# Fitting a minibinder to a head-tail adaptor protein

The surface covered here, on a head-tail adaptor protein from Alphaproteobacteria, combines alanine-rich strands and a short helix with loops bearing leucine and glutamates. The binder is an 80-residue helical miniprotein. All structures and binding effects below are computed, not observed in experiments.

Target sequence: MRSGSLRDRVVFEAESLTPDGGGGNMRAWVAAVTTRGQFIPERGRERLETGRLEAALGGVLRVRSSAATRAITPEHRVTINGDVFQIRSVSNPDRRNKMIEMSVERGVAT

Starting binder: QSPEEMVIMARQMFERMYGNMAREYYEQRAQQLAQLGPEERRQFEEQDGGMGDAMDEAAAAYLRFNPRMLRLLRRLQAAQ

Predicted complex (target, then binder):
């Protein structure tokens, strides 16, 4: 893989541990790693039943392997070019390869 | 200090230490790399290797620490 193909802005986030000031828990996400990656949207798997054109619901994210990216798990969250995705799985397809692949899905806003 | 409060305090201290240094480093590095062509990017990464590795290790420690503390906190809260 050529380094020029890693054009997407990738921010990995960890959930905040801080309770809110009102006695409950605040759901917040703190940026931990900002890097470049390749987001490969999943095509042909989108549902046509909605009848509308939508941004990709998910796909594969590839990032360079590092101590930081090897620590990423599905308990973390990722923002790709400003869009929030959930991490479903993390794999290293080749232990000799310097890349990590992640299956990601767009979060549902309601 | 309850166990829950101790976990919250430990997490806050760790986030404060990490967040001030590494977050700015990664954002600045990403901006610099995004403006470079392949040759300049390769040169930059070679010169940045020592600092980059140290920040990668700090980020890894934070990323592993955080979810462990969250799981502990949830167990403590469920036991109440």
């Amino acid at each position: 893989m050529r380094s020029g193909s890693l054009r997407d802005r990738v921010v990995f986030e960890a959930e905040s541990l801080t309770p809110d000031g009102g006695g409950g828990n605040m759901r917040a996400w703190v940026a931990a790693v900002t890097t470049r990656g390749q987001f490969i949207p999943e095509r042909g798997r989108e549902r046509l039943e909605t009848g509308r054109l939508e941004a990709a619901l998910g796909g594969v994210l590839r990032v360079r392997s590092s101590a930081a990216t090897r620590a990423i798990t599905p308990e973390h969250r990722v923002t790709i070019n400003g869009d929030v995705f959930q991490i479903r799985s993390v794999s290293n397809p080749d232990r000799r390869n310097k890349m990590i692949e992640m299956s990601v899905e767009r979060g549902v806003a309601t | 200090q309850s166990p829950e409060e101790m976990v919250i305090m430990a997490r806050q201290m760790f986030e404060r230490m990490y967040g001030n240094m590494a977050r700015e480093y990664y954002e600045q590095r990403a901006q610099q790399l995004a403006q470079l062509g392949p040759e300049e990017r390769r040169q930059f990464e070679e010169q940045d290797g020592g600092m980059g590795d140290a920040m990668d290790e700090a980020a890894a420690a934070y990323l592993r620490f955080n979810p462990r503390m969250l799981r502990l906190l949830r167990r403590l809260q469920a036991a109440q």

At the outset, the binder's second helix makes most of the contacts, reaching from the target's Ala67 to its Glu15 and Glu75. Each trial makes one replacement in the reference, meaning the best design so far.

## 1. L63T

Is L63T a gain-of-affinity replacement? No, predicted affinity falls sharply. The binder's Leu63 nestles among the target's Ala32, Ala71, Ile72 and His76, and hydrogen-bonds to His76 through a backbone contact. With threonine, no reliable complex emerges. This shorter, more polar side chain probably cannot fill the hydrophobic site.

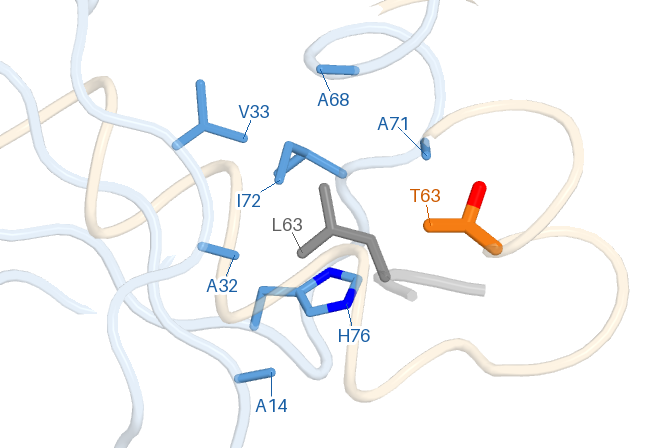
L63T overlaid on the earlier pose near the target's Ala32, Ala71, Ile72 and His76, with the old side chain gray, the new one orange and target residues blue. Only one of the repeated predictions is pictured each time, with dashes for its possible hydrogen bonds; only those that persist from model to model count as bonds in the text.

## 2. Y18E

Relative to the reference, is Y18E a tighter or a looser binder? Much looser, by prediction. The binder's Tyr18 has no consistent target contact here, so lost contacts cannot explain why the glutamate variant finds no convincing pose. The ring may support the binder's own structure.

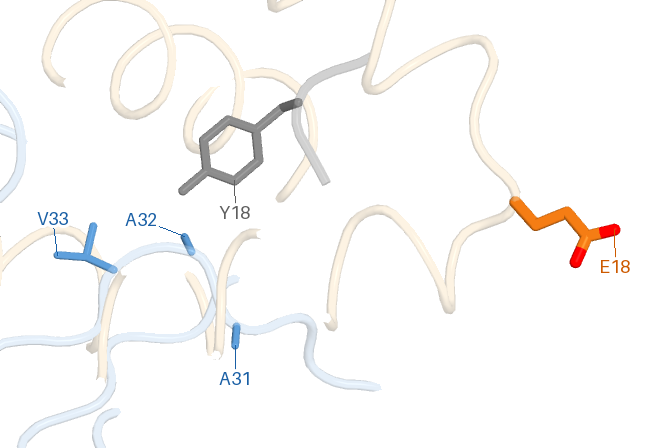
Y18E overlaid on the earlier pose, beside the target's Ala31, Ala32 and Val33.

## 3. P67L

Suppose P67L is introduced: what happens to binding? It is predicted to improve, and this variant becomes the reference. Leucine rests against the target's Glu75 and His76, just as proline does. Elsewhere, the binder's Tyr62 and Asn66 leave the target's Ala14, and Leu63 loses its hydrogen bond. With no new contact to credit, the benefit may come from leucine fitting a helix better than proline.

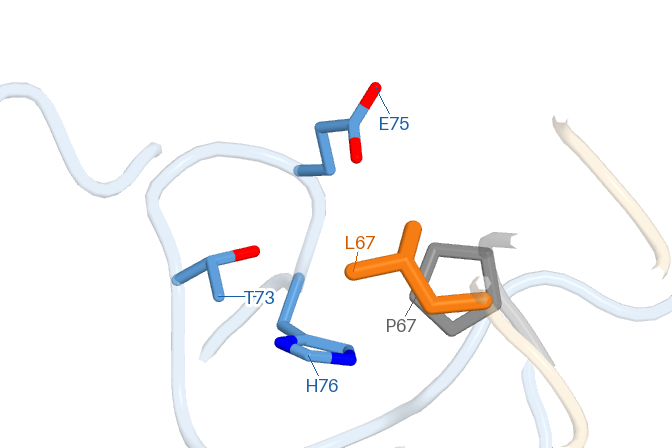
P67L beside the target's Thr73, Glu75 and His76.

## 4. R11Y

Should R11Y be considered a downgrade? No, it is computed to be a lateral move, and Arg11 stays. On the binder's first helix, this arginine hydrogen-bonds to the backbone of the target's Leu17. Tyrosine bonds to the backbone of the target's Glu15 instead and lies against Ser16 and Leu17, apparently an even trade.

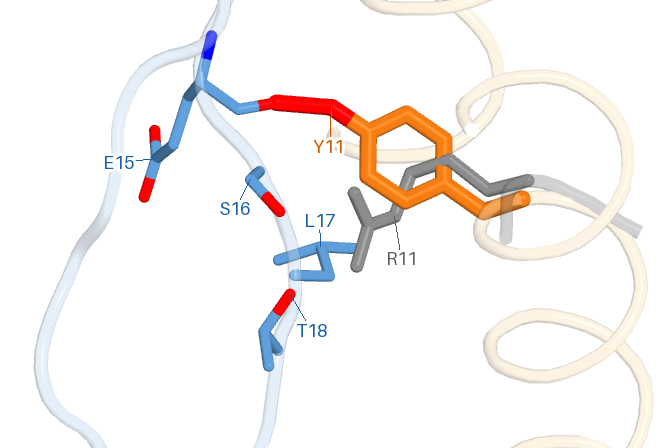
R11Y beside the target's loop residues Ser16 and Leu17, with Glu15 and Thr18.

## 5. Y26S

Does Y26S gain affinity? No, modelled affinity is essentially unchanged, so Tyr26 stays. The binder's ring leans on the target's Thr34, whereas serine hydrogen-bonds to that residue's backbone. The binder's Tyr18, which now touches the target's Ala32, lets go. Possibly compensating, binder Arg23 reaches target Ala31, and binder Asp56 bonds to target Ser66 and Ala67.

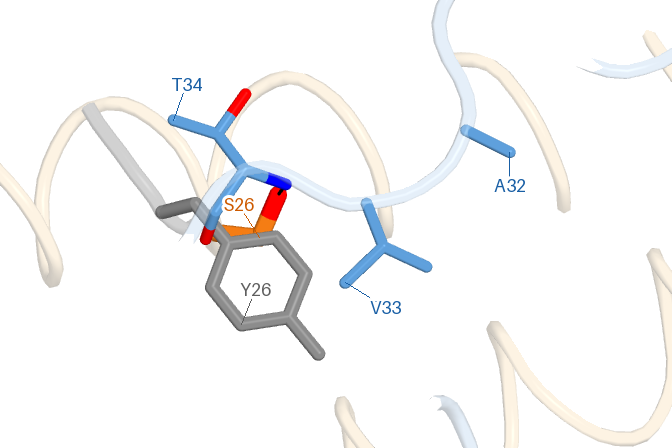
Y26S near the target's Ala32, Val33 and Thr34, with the old binder overlaid on the new pose.

## 6. L70R

Does L70R bind more tightly or more loosely than the reference? More tightly in the prediction, so it is carried forward. The binder's Leu70 touches the target's Glu15 and Leu17. Arginine gives up Leu17 but forms salt bridges with Glu15 and Glu75, plus a hydrogen bond to the Glu75 backbone.

The binder's Arg74 loses its own bridge to Glu15, while its Tyr26 gains a bond to the target's Thr34 and its Leu67 reaches Thr73. A long, positive side chain plausibly suits the space between the target's glutamates.

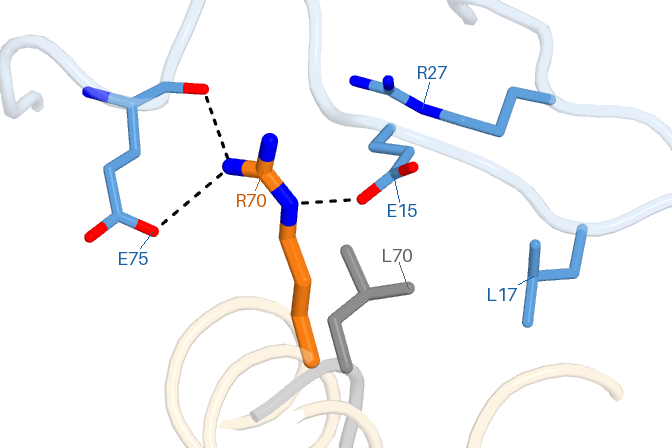
L70R among the target's Glu15, Leu17, Arg27 and Glu75.

## 7. Y62R

What would Y62R do to binding? It would probably weaken it greatly. The binder's Tyr62 covers the target's Ala32, and the arginine variant yields no dependable pose. A flat ring likely suits this nonpolar strand surface better than a flexible, charged chain.

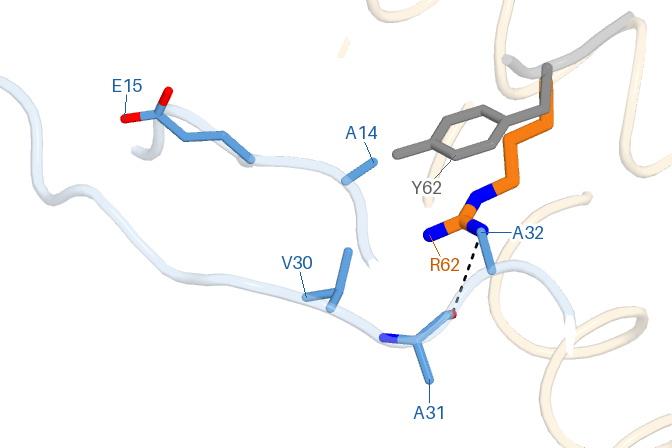
Y62R near the target's Ala14, Val30 and Ala32.

## 8. A59E

Is A59E a step down from the reference? Yes, a large predicted downgrade. The binder's Ala59 sits against the target's Ala68, while glutamate touches Val33 instead. The binder's Tyr18 and Tyr26 also lose their grip on the target's Ala32 and Thr34. A larger, charged group seems to unsettle this close, nonpolar fit.

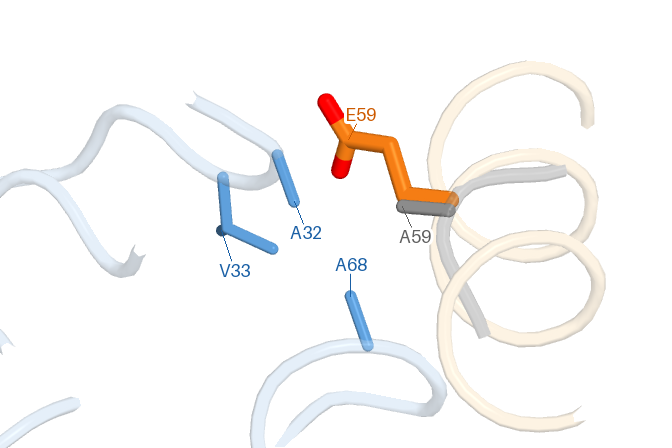
A59E among the target's Ala32, Val33 and Ala68.

## 9. Y18W

Is Y18W an affinity-raising replacement? No, it greatly reduces computed affinity. In this reference, the binder's Tyr18 rests on the target's Ala32 and hydrogen-bonds to its backbone. Tryptophan makes no lasting contact, and the bond from binder Tyr26 to target Thr34 disappears. Since glutamate also fares badly, tyrosine's particular shape may matter, although trial 5 suggests its Ala32 contact is dispensable.

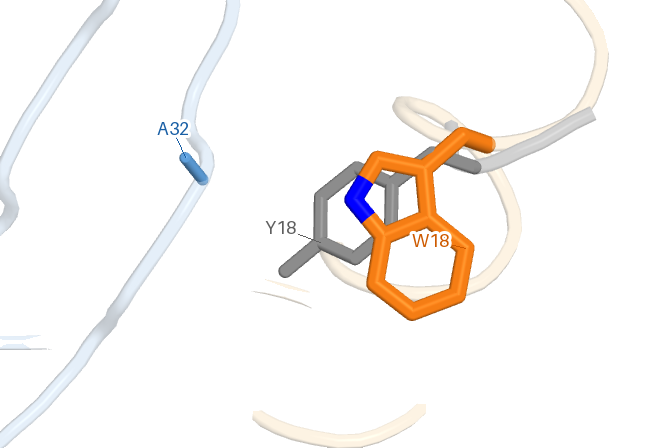
Y18W beside the target's Ala32.

## 10. A60F

Next to the reference, is A60F tighter or looser? It is predicted to be far looser. The binder's Ala60 meets Ala67 on the target's short helix, and with phenylalanine the complex has no trustworthy arrangement. Facing alanines let helices approach closely, probably leaving no room for a ring.

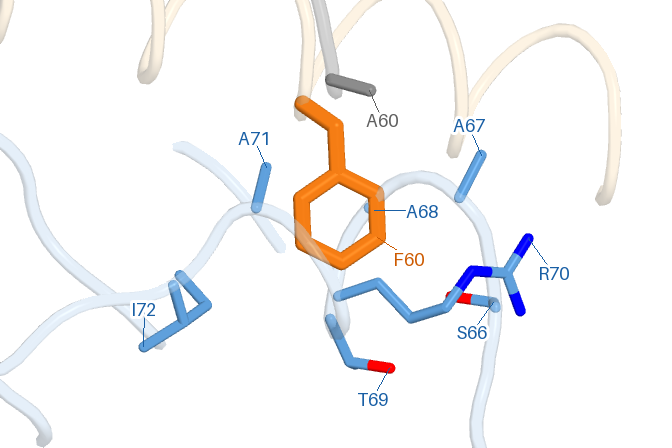
A60F overlaid on the earlier pose, by the target's Ala67, Ala68 and Ala71.

## 11. E57K

If E57K is introduced, how does binding respond? Probably with little change, and Glu57 is kept. This binder glutamate lies against the target's Ala67, which lysine only grazes. Its neighbor Asp56 picks up contact with Ala67 and hydrogen bonds to the target's Ser66 and Ala67. Charge at position 57 seems to matter little, perhaps because its partner is uncharged.

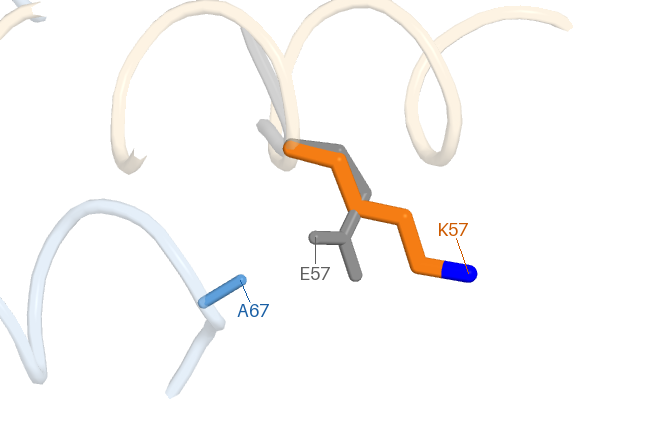
E57K beside the target's Ala67.

## 12. R71V

Does R71V count as a downgrade? Yes, modelled binding weakens. The binder's Arg71 forms a salt bridge with the target's Glu75, which short, neutral valine cannot do. The binder's Arg11, Tyr26 and Tyr62 lose contacts too, though its own Glu15 gains a bond to the target's Leu17 backbone. The missing charge pair is a likely contributor.

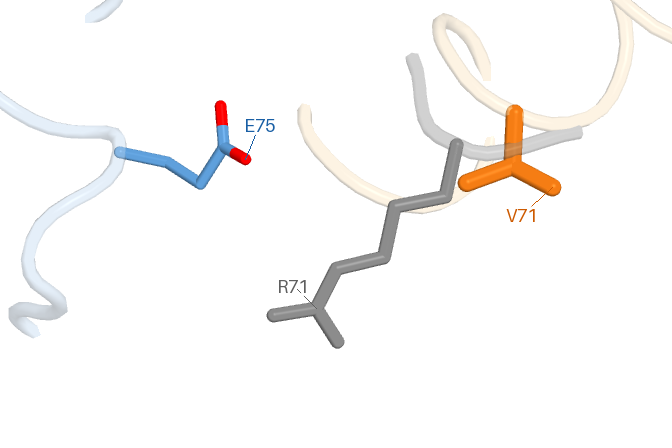
R71V beside the target's Glu75.

## 13. R11N

Is R11N a gain-of-affinity replacement? Yes, predicted affinity improves, making this the new reference. By now, the binder's Arg11 touches the target's Leu17 and engages its Glu15 through a salt bridge and a backbone hydrogen bond. Asparagine keeps only the Leu17 contact.

The binder's Ile8 settles onto the target's Leu17 and Thr18, and its Arg23 onto Ala31, while Tyr18 releases Ala32 and Tyr26 loses its bond to Thr34. A side chain smaller than arginine or tyrosine may let the first helix sit closer to the target's loop.

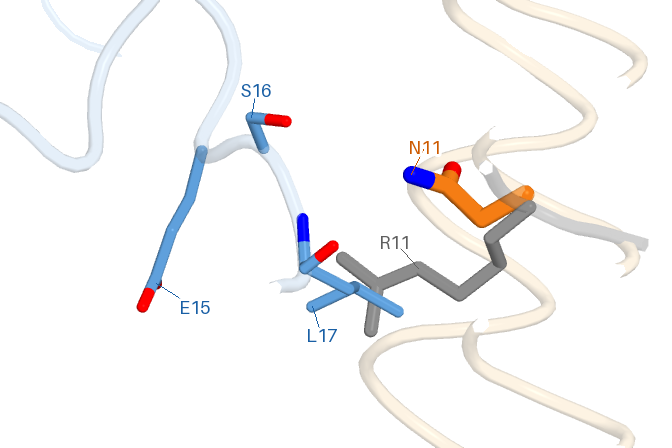
R11N beside the target's Glu15, Ser16 and Leu17.

## 14. A60W

Does A60W make a tighter or a looser binder? A much looser one, according to the prediction. Tryptophan replaces the binder methyl group facing the target's Ala67, and no credible pose results. As with phenylalanine, crowding is the likely cause.

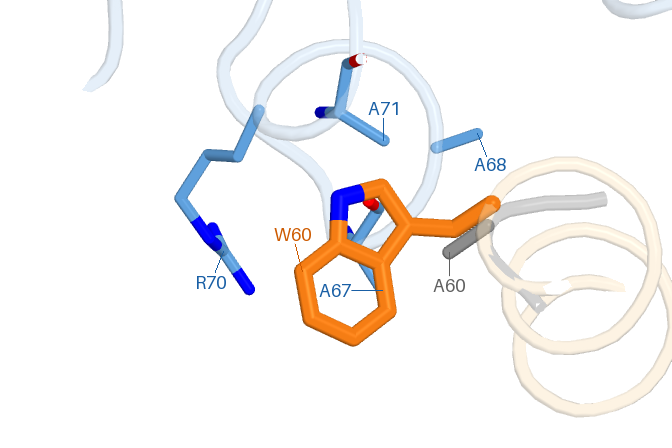
A60W overlaid on the earlier pose, by the target's Ala67, Ala68, Arg70 and Ala71.

## 15. G50D

Suppose the binder takes G50D: what happens? Little change in binding is expected, and Gly50 stays. Neither glycine nor aspartate at this second-helix position maintains contact with the target, so the added charge presumably has nothing to act on.

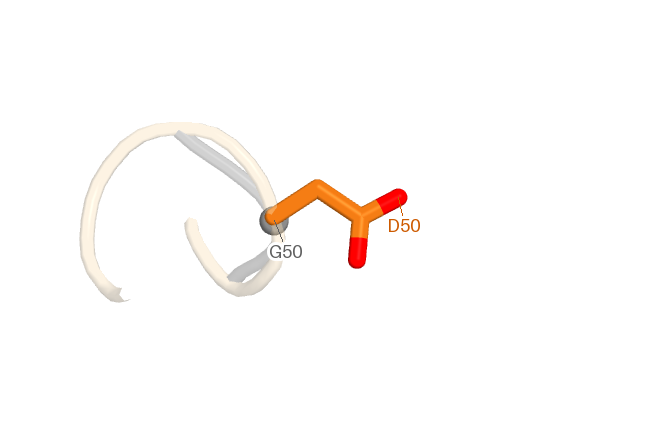
G50D, with no target residue near enough to draw.

## 16. N20R

Should we regard N20R as a downgrade? No, the predicted move is sideways, and Asn20 is retained. This first-helix position makes no sustained target contact with either side chain, which probably explains the indifference.

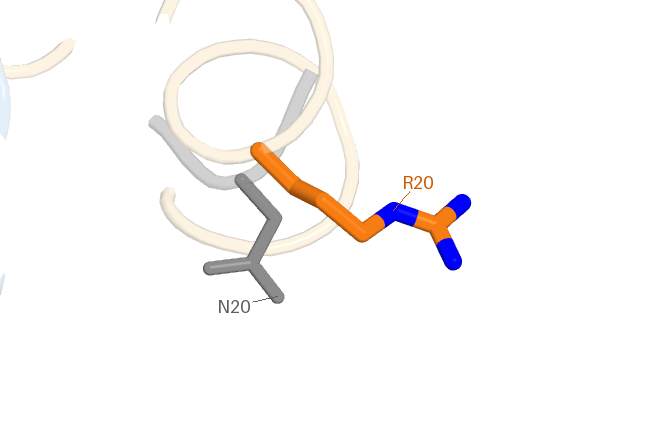
N20R, with no target residue in drawing range.

## What this target wants

The best design carries R11N/P67L/L70R. It has a confidently modelled interface and is predicted to bind far better than the starting design.

Final binder: QSPEEMVIMANQMFERMYGNMAREYYEQRAQQLAQLGPEERRQFEEQDGGMGDAMDEAAAAYLRFNLRMRRLLRRLQAAQ

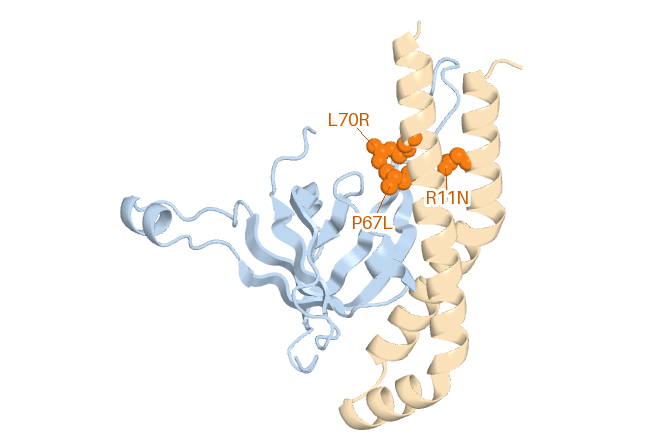
The final complex, with the target pale blue, the binder pale orange and the changed side chains as orange spheres.

The predictions favor a close, nonpolar center. The binder's Leu63 fills the site formed by the target's Ala32, Ala71, Ile72 and His76, while Tyr62 finishes against the target's Ala14 and Val30. Binder positions 59 and 60, by the target's short helix, do best as alanine among the residues tried.

Toward the target's Glu15 and Glu75, the predictions favor arginine at binder positions 70 and 71, with leucine over proline at 67. At the target's Leu17 loop, they prefer a compact asparagine at binder position 11, with Ile8 alongside. Binder positions 20, 26, 50 and 57 tolerate the replacements tested.

The changes to avoid in the binder are rings at 60, charge at 59 or 62, a short polar residue at 63 and loss of the arginine at 71. Tyr18 is also best left alone, even though it makes no steady target contact in the final model.